A tyrosine on a loop is the landmark of this site, offering an aromatic ring to lean on and backbone groups to hydrogen bond with. It belongs to our target, a YolD-like family protein from a Clostridiaceae bacterium, and our binder is a nanobody.

Here is the target: MKLERLITKGVQQNIPIEIQILLWNMQNKLRKQQKEINYLQVYRLEAIQKHLQLIEHTAEQPFYQMSYYCVVENAVTEKVYIIETDYHTKLVETMLLASEY

And here is the starting nanobody: QVQLVESGGGLVQAGDSLRLSCAASGRTSRIHAIAWFRQAPGKEREFVAAIISNLGNIYYADSVRGRFTISKDNAKNTVNLRMNSLKSEDTAIYYCAAVNAPVNYESIKPEEVSYWGQGTQVTVSS

Here is the predicted structure of the unmutated complex.
Amino acid sequence: MKLERLITKGVQQNIPIEIQILLWNMQNKLRKQQKEINYLQVYRLEAIQKHLQLIEHTAEQPFYQMSYYCVVENAVTEKVYIIETDYHTKLVETMLLASEY
Amino acid sequence: QVQLVESGGGLVQAGDSLRLSCAASGRTSRIHAIAWFRQAPGKEREFVAAIISNLGNIYYADSVRGRFTISKDNAKNTVNLRMNSLKSEDTAIYYCAAVNAPVNYESIKPEEVSYWGQGTQVTVSS
């Protein structure tokens, strides 16, 4: 089964590429730690300072919680989801703003 | 990789109540929503009700709104459909369905369903 990754226009316009890469890396770490993951992965982004990003990653059933402080060029405050869709022949992860859900 | 098993069907009289259950097993963490469909003799499968896995939002077809209640039991990983004030027109095979993608949950189409249960017969005599 192939895994494809997409972003929405909202993410493209509002989430710096450096932070998008961080979120995909956190998603990769999740998949290494859990055999099954929930279809809805929640990433709360909080700009602590211009260059200091807090990222809180949570999910339900199975429970997951991880937080990171990262140095970035431009920190943002947003709520982002990564949603898994099972199309039988492929698995798609879509990164989107919570407001787009 | 998801199995859905319906139970609770049977023969009842008009005005009676009946409770259907759908037990989900396998990779249930991928399920966005569980829905109930029904198929009356000579008709196509039609949407009845849905419940969203994480958010818990509930949707009903107009024909059953106010009479049917969908709910879930996270501990048992089951979704229930309580059917009150049953009418002869409610006679159908009722199917549990799993949807693994974002869709318009107010009117889920059969082709948007990822996994179907085997169905349980509900017969309402007048």

Nothing here is measured: the structures are computed, and each change in binding reflects how a model judges that variant's predicted interface. Numbering runs sequentially along each chain, without an antibody scheme.

That tyrosine is the target's Tyr39, and the nanobody approaches it with two of its binding loops, CDR1 and CDR2. Nearby, the target presents acidic Glu84 and Asp86 on a strand, and Tyr101 at the end of its chain. All mutations are in the nanobody. Each design is built on the running best and compared with it, and its mutations carry forward only if it takes over.

## Design 1: positions 29 and 101

We begin with p.Ser29Thr in CDR1 and p.Ala101Met in CDR3. Ser29 hydrogen bonds to the target's backbone at Ile37 and Tyr39, while Ala101 only grazes its Thr85.

The calculation has no real preference. Threonine retains a hydroxyl and both bonds, as suits so conservative a swap. Methionine reaches the target's Tyr87, with no evident benefit.

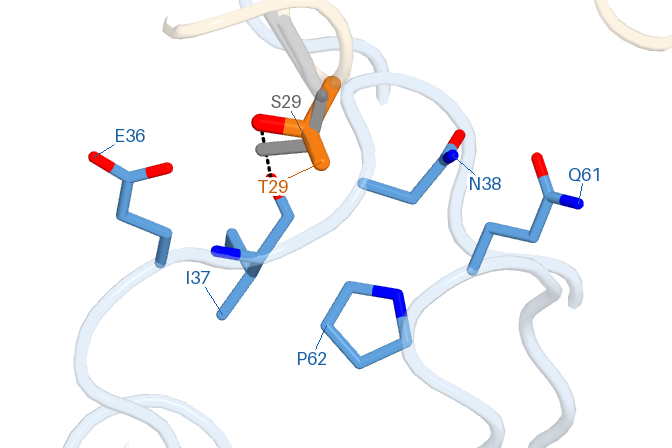
Here is p.Ser29Thr near the target's Glu36, Ile37 and Asn38, with the old side chain gray, the new one orange and target residues blue. Only one of the repeated predictions is pictured each time, with dashes for its possible hydrogen bonds; the text counts only contacts that most of the models share.

## Design 2: positions 30 and 114

Next come p.Arg30Phe in CDR1 and p.Ser114Lys in CDR3. Arg30 forms salt bridges with the target's Glu84 and Asp86 and rests against Leu91. Ser114 brushes that same Asp86.

This design is disfavored, and the model cannot place it confidently. Phenylalanine has no charge to offer the acids, a plausible cost, though the lysine may contribute.

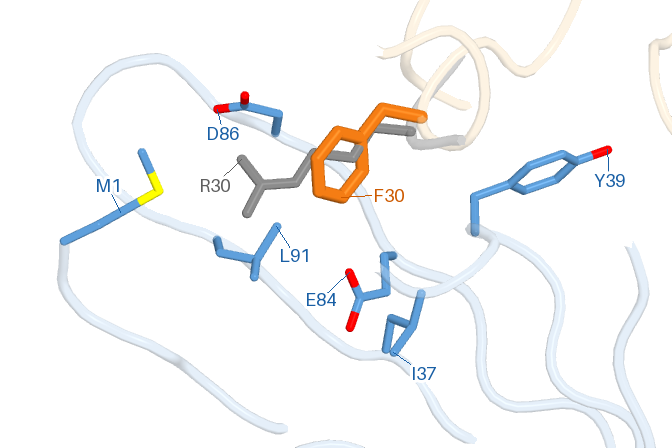
We see p.Arg30Phe beside the target's Glu84, Asp86 and Leu91.

## Design 3: positions 29 and 100

Now we pair p.Ser29Asn with p.Asn100His. Ser29 has its bonds to the target's Ile37 and Tyr39, and Asn100, in CDR3, skims the target from Glu84 to Asp86.

Predicted binding is about the same. Asn29 keeps the backbone pairing with Tyr39 and trades Ile37 for the target's Gln61 backbone, apparently an even exchange. His100 stays peripheral.

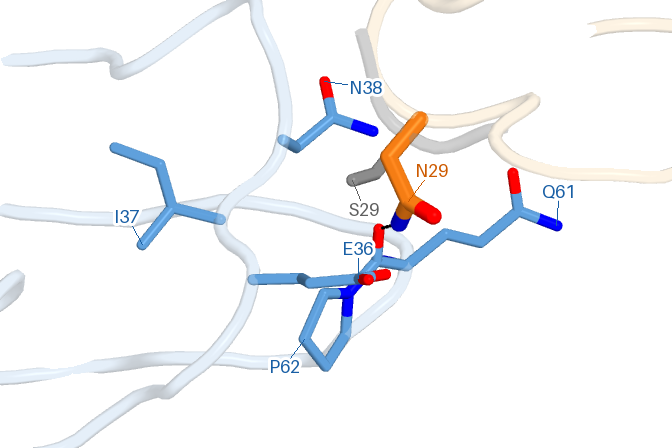
This is p.Ser29Asn among the target's Ile37, Asn38 and Gln61.

## Design 4: positions 30 and 54

The mutations are p.Arg30Ile and p.Asn54Val. Arg30 holds the target's acidic pair. Asn54, in CDR2, hydrogen bonds to the target's Asn38 and, through its own backbone, to Tyr39, while packing against Tyr39 and Leu40.

By the model, binding is about as likely as before. Ile30 loses the salt bridges, and Val54 loses the Asn38 bond but retains the rest. Ser29 gains a bond to the target's Glu36. That may compensate, but the contacts do not fully explain the tolerance.

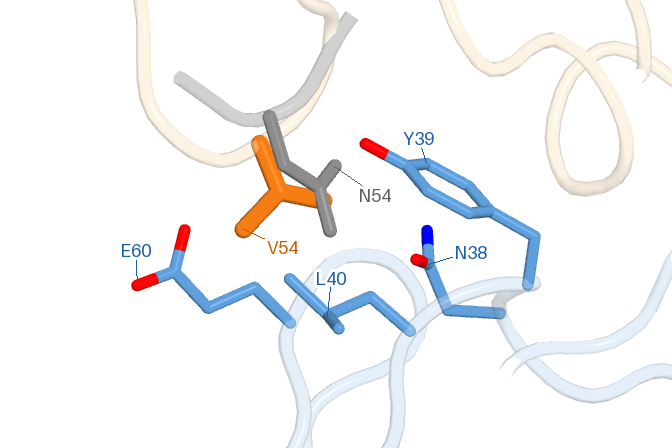
The view shows p.Asn54Val with the target's Asn38, Tyr39 and Leu40.

## Design 5: positions 32 and 101

Here we have p.His32Gln and p.Ala101Leu. His32, in CDR1, lies against the target's Tyr39 and hydrogen bonds to its Glu84 backbone. Ala101 sits at the fringe, by the target's Thr85.

The model finds this design less likely to bind and gives no reliable arrangement. Glutamine can hydrogen bond but has no ring, so it may replace only part of histidine's role. Leucine's effect cannot be separated out.

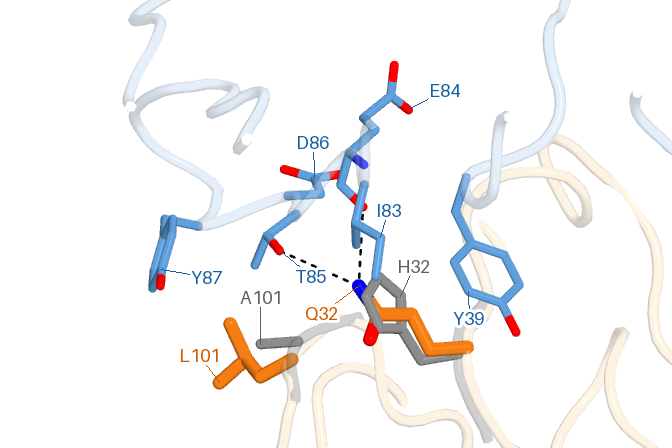
Both p.His32Gln and p.Ala101Leu appear with the target's Tyr39, Glu84 and Thr85.

## Design 6: positions 31 and 54

Consider p.Ile31Thr with p.Asn54Gly. Ile31, in CDR1, makes only glancing contact with the target's Tyr39, whereas Asn54 engages its Asn38, Tyr39 and Leu40.

The calculation disfavors the pair, and the binding geometry becomes uncertain. Glycine gives up side-chain contacts, and threonine might alter how CDR1 is supported. This design alone cannot tell us which matters.

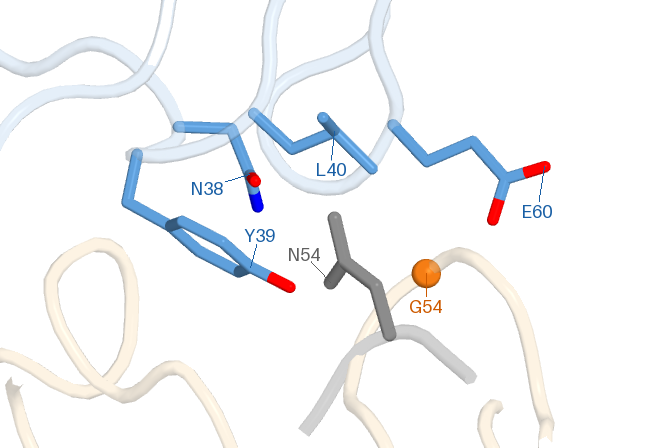
Here p.Asn54Gly is drawn near the target's Asn38, Tyr39 and Leu40.

## Design 7: positions 26 and 32

We turn to p.Gly26Pro and p.His32Ile, both in CDR1. Gly26 has no lasting target contact, while His32 links the target's Tyr39 and Glu84.

This design is strongly disfavored, with no trustworthy placement. Isoleucine's side chain cannot hydrogen bond, and proline restricts the backbone where glycine allowed freedom. Either could unsettle the loop.

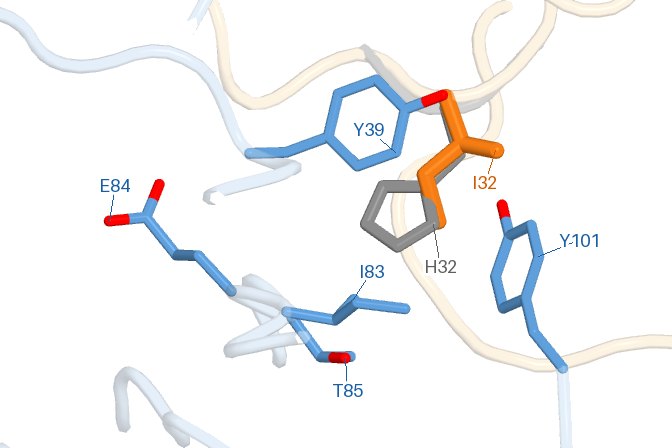
Laid onto the earlier design's pose, p.His32Ile sits near the target's Tyr39 and Glu84.

## Design 8: positions 29 and 54

This design combines p.Ser29Thr and p.Asn54Gly. Ser29 bonds to the target's Ile37 and Tyr39, and Asn54 contacts its Asn38, Tyr39 and Leu40.

The calculation favors it, and both mutations enter the running best. Thr29 keeps the Tyr39 backbone pairing but loses Ile37, and Gly54 merely brushes the target's Glu60. New hydrogen bonds run from the nanobody's Ser53 backbone to Tyr39, and from its Tyr105 to the target's Tyr101.

Perhaps glycine lets CDR2 settle differently. Neither mutation brought a gain with its earlier partner, so context seems to matter.

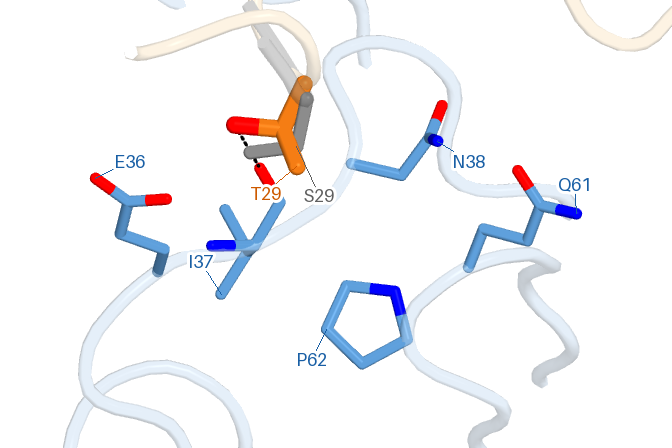
We see p.Ser29Thr alongside the target's Glu36, Ile37 and Pro62.

## Design 9: positions 30 and 55

Next are p.Arg30Asn and p.Leu55Met. Arg30 pairs with the target's Glu84 and Asp86, and Leu55, in CDR2, nestles against its Leu40 and Tyr101.

Binding becomes far less likely, by the model, which settles on no clear orientation. Asparagine is too short and neutral to reproduce the salt bridges, and flexible methionine may fit less snugly than leucine.

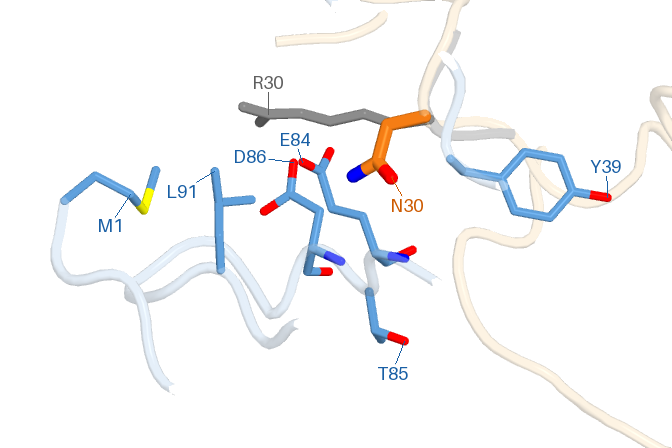
This is p.Arg30Asn near the target's Glu84, Asp86 and Leu91.

## Design 10: positions 30 and 53

Now p.Arg30Asn comes with p.Ser53Arg. Arg30 has its salt bridges, and Ser53, in CDR2, bonds through its backbone to the target's Tyr39.

The calculation strongly disfavors this design and leaves its docking unresolved. An arginine in CDR2 apparently cannot stand in for the one removed from CDR1, and may bring problems of its own.

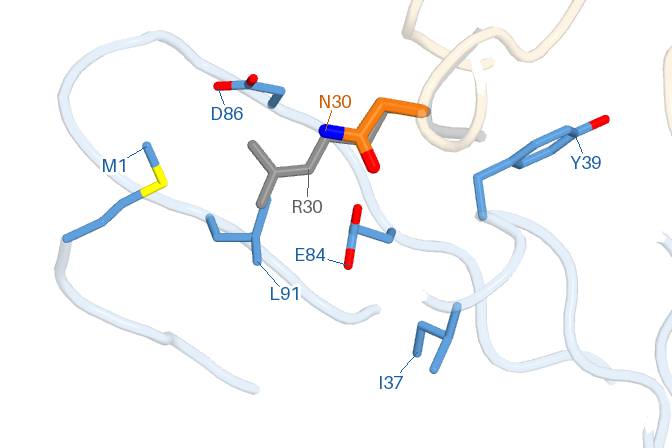
The view shows p.Arg30Asn with the target's Tyr39, Glu84 and Asp86.

## Design 11: positions 52 and 55

Both p.Ile52Met and p.Leu55Ser lie in CDR2. Ile52 lightly touches the target's Tyr39 and Tyr101, while Leu55 packs against its Leu40 and Tyr101.

This design is less likely to bind, by the model. Met52 only grazes Tyr101, and Ser55 loses steady contact, probably being too small and polar for that hydrophobic patch. The nanobody's Arg27 also lets go of the target's Glu36. New CDR3 contacts with the target's Asp86 and His88 do not appear to compensate.

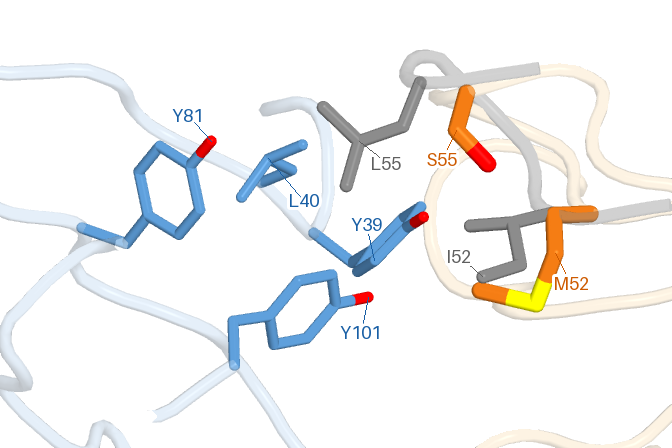
Here p.Leu55Ser and p.Ile52Met are shown with the target's Leu40, Tyr81 and Tyr101.

## Design 12: positions 32 and 102

We move to p.His32Tyr and p.Pro102Thr. His32 sits between the target's Tyr39 and Glu84, and Pro102, in CDR3, rests on the target's Tyr101.

The pair is heavily disfavored, and no convincing complex emerges. Tyrosine keeps a ring but may be too long for histidine's backbone bond. Losing proline could also loosen CDR3.

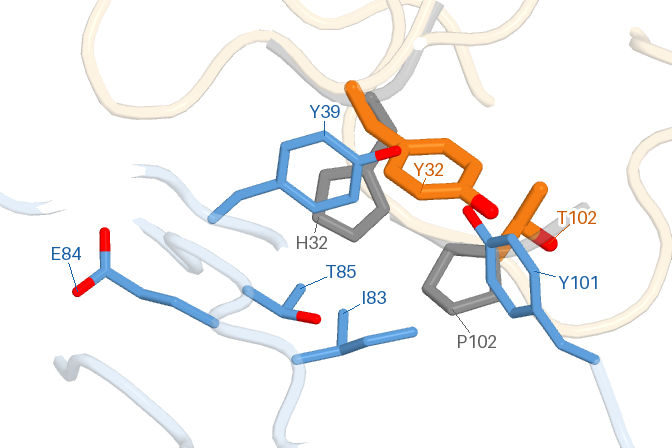
Superimposed on the earlier design's pose, p.His32Tyr and p.Pro102Thr appear with the target's Tyr39, Glu84 and Tyr101.

## Design 13: positions 30 and 31

These mutations are neighbors, p.Arg30Tyr and p.Ile31Met. Arg30 meets the target's acids and Leu91, while Ile31 just brushes its Tyr39.

The model rates binding much less likely and cannot seat the nanobody with confidence. A bulky, neutral ring seems a poor match for the acids, although methionine may share responsibility.

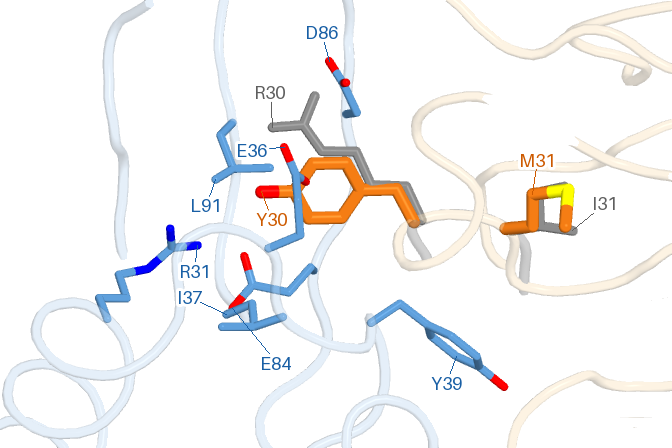
We see p.Arg30Tyr and p.Ile31Met near the target's Tyr39, Glu84 and Asp86.

## Design 14: positions 53 and 115

Take p.Ser53Met with p.Tyr115Pro. Ser53 has its backbone bond to the target's Tyr39, and Tyr115, in CDR3, makes no persistent target contact.

This design is favored by the calculation and becomes the running best. Met53 only skims Tyr39, and Pro115 stays clear of the target. The nanobody's Gly54 takes over the Tyr39 bond, and its Thr29 now bonds to and packs against the target's Glu36, while CDR3 loses contacts with the target's Tyr101. The benefit looks indirect, perhaps a reseating of the loops, and we cannot assign it to either mutation.

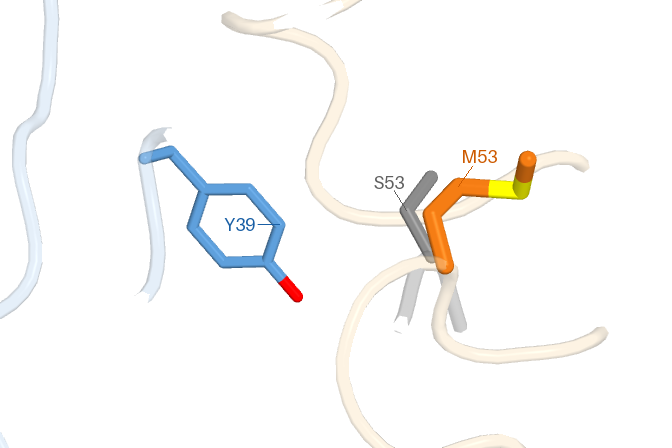
This is p.Ser53Met beside the target's Tyr39.

## Design 15: positions 30 and 101

Here p.Arg30Asn joins p.Ala101His. Arg30 bridges to the target's Glu84 and Asp86, and Ala101 is in faint contact with its Thr85.

The calculation disfavors this by a wide margin. Asn30 hardly reaches the acids, and His101 only grazes the target's Thr85 and Tyr87. The nanobody's Arg27 picks up a salt bridge to Glu84, seemingly an inadequate substitute. Every pairing with Asn30 so far has fared badly, which suggests that it is itself costly.

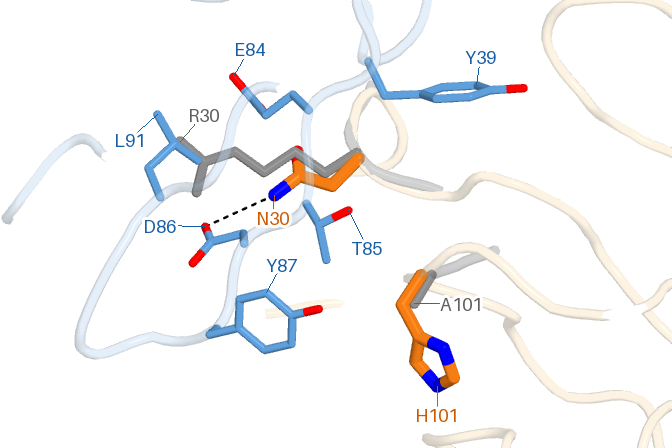
The view shows p.Arg30Asn and p.Ala101His with the target's Glu84, Thr85, Asp86 and Tyr87.

## Design 16: positions 52 and 58

Now we have p.Ile52Asn and p.Ile58Arg, both in CDR2. Ile52 packs against the target's Tyr101, while Ile58 has no regular partner on the target.

By the model, this design is far more likely to bind, and it takes over as the running best. Asn52 hydrogen bonds to the target's Tyr39 and Tyr101, while Arg58 makes no steady contact. Gly54 loses its Tyr39 bond, but the nanobody's Met53 backbone, Thr29 and framework Lys72 gain contacts with the target's Asn38, Pro62 and Glu60, respectively.

An amide can donate and accept hydrogen bonds, which suits these tyrosines. That makes Asn52 a plausible driver, though Arg58 could help indirectly.

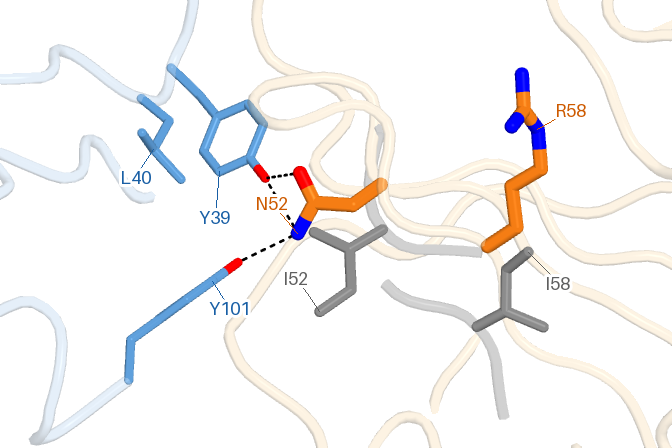
Here p.Ile52Asn and p.Ile58Arg are drawn with the target's Tyr39, Leu40 and Tyr101.

## Design 17: positions 54 and 105

Next come p.Gly54Asp and p.Tyr105Met. Gly54 lies lightly against the target's Asn38, Tyr39, Leu40 and Glu60. Tyr105, in CDR3, brushes the target's Tyr39 and Tyr101.

The design is strongly disfavored, and its position on the target is unclear. Aspartate may be repelled by Glu60 or crowd the loop, and removing the CDR3 ring could add to the cost.

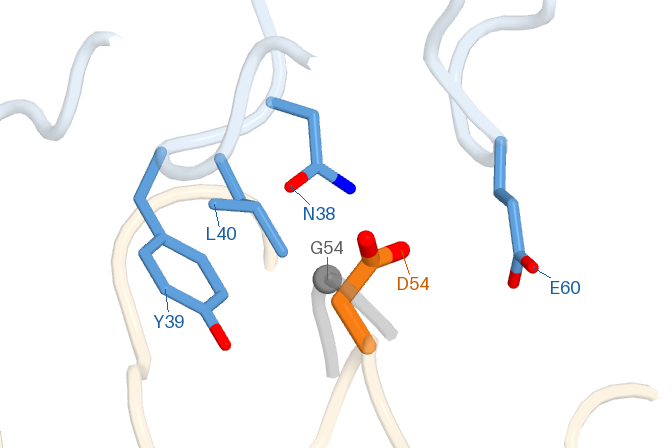
We see p.Gly54Asp near the target's Asn38, Leu40 and Glu60.

## Design 18: positions 32 and 53

Consider p.His32Leu and p.Met53Trp. His32 packs on the target's Tyr39 and hydrogen bonds to both it and Glu84. The Met53 backbone bonds to the target's Asn38.

Binding is much less likely, by the model, with no dependable geometry. Leucine's side chain cannot supply the Glu84 bond, and tryptophan may be too bulky here.

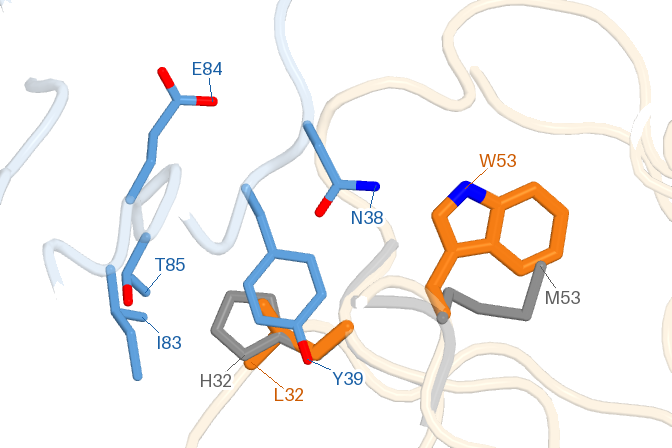
Placed on the earlier design's pose, p.His32Leu and p.Met53Trp appear with the target's Asn38, Tyr39 and Glu84.

## Design 19: positions 29 and 30

We pair p.Thr29Met with p.Arg30Tyr. Thr29 bonds to the target's Glu36, Ile37 and Tyr39 and packs against Pro62. Arg30 holds the target's acidic pair.

The calculation heavily disfavors the combination and offers no credible placement. Removing a hydroxyl and a positive charge together probably strips CDR1 of much of its polar grip.

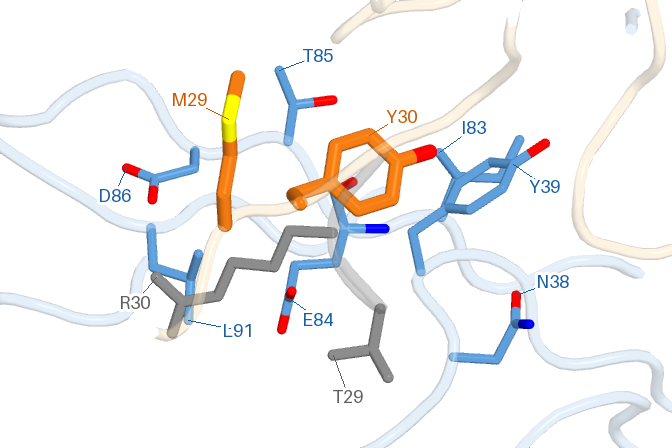
Overlaid on the earlier design's pose, p.Arg30Tyr and p.Thr29Met sit near the target's Tyr39, Glu84 and Asp86.

## What this target wants

The overall best is design 16, which has a confidently modelled interface and is strongly favored over the start. It carries p.Ser29Thr, p.Ile52Asn, p.Ser53Met, p.Asn54Gly, p.Ile58Arg and p.Tyr115Pro.

Its sequence is: QVQLVESGGGLVQAGDSLRLSCAASGRTTRIHAIAWFRQAPGKEREFVAAINMGLGNRYYADSVRGRFTISKDNAKNTVNLRMNSLKSEDTAIYYCAAVNAPVNYESIKPEEVSPWGQGTQVTVSS

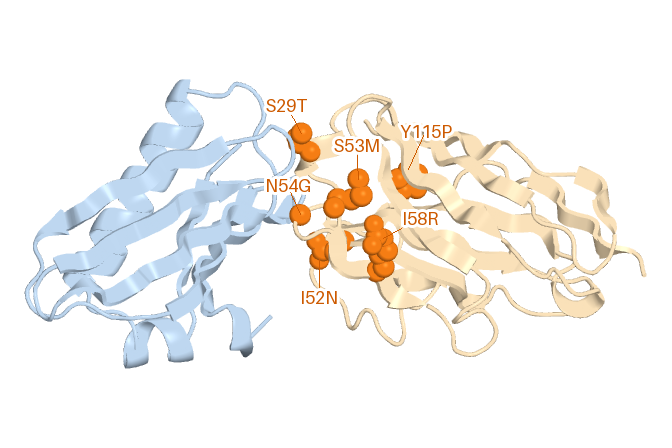
The whole final complex has the target in pale blue, the nanobody in pale orange and side chains that differ from the start as orange spheres.

Because mutations come in pairs, each positional preference is an inference. In CDR1, the predictions favor a small polar residue at 29, with its backbone paired to the target's Tyr39. They favor arginine at 30, facing the target's Glu84 and Asp86, although isoleucine is tolerated in one pairing. They also favor histidine at 32, linking the target's Tyr39 to its Glu84 backbone, and every design replacing it loses ground.

In CDR2, the predictions favor asparagine at 52 for the target's tyrosines, methionine at 53 and glycine at 54 in this context, and leucine at 55 against the target's Leu40, Tyr81 and Tyr101. At the edges, the nanobody's Arg27 and Lys72 complement the target's Glu36 and Glu60.

The predictions argue against asparagine or aromatic rings at 30, arginine or tryptophan at 53, an acid at 54 and a small polar residue at 55. Above all, they favor hydrogen bonds around the target's Tyr39, with positive charges facing the nearby acids.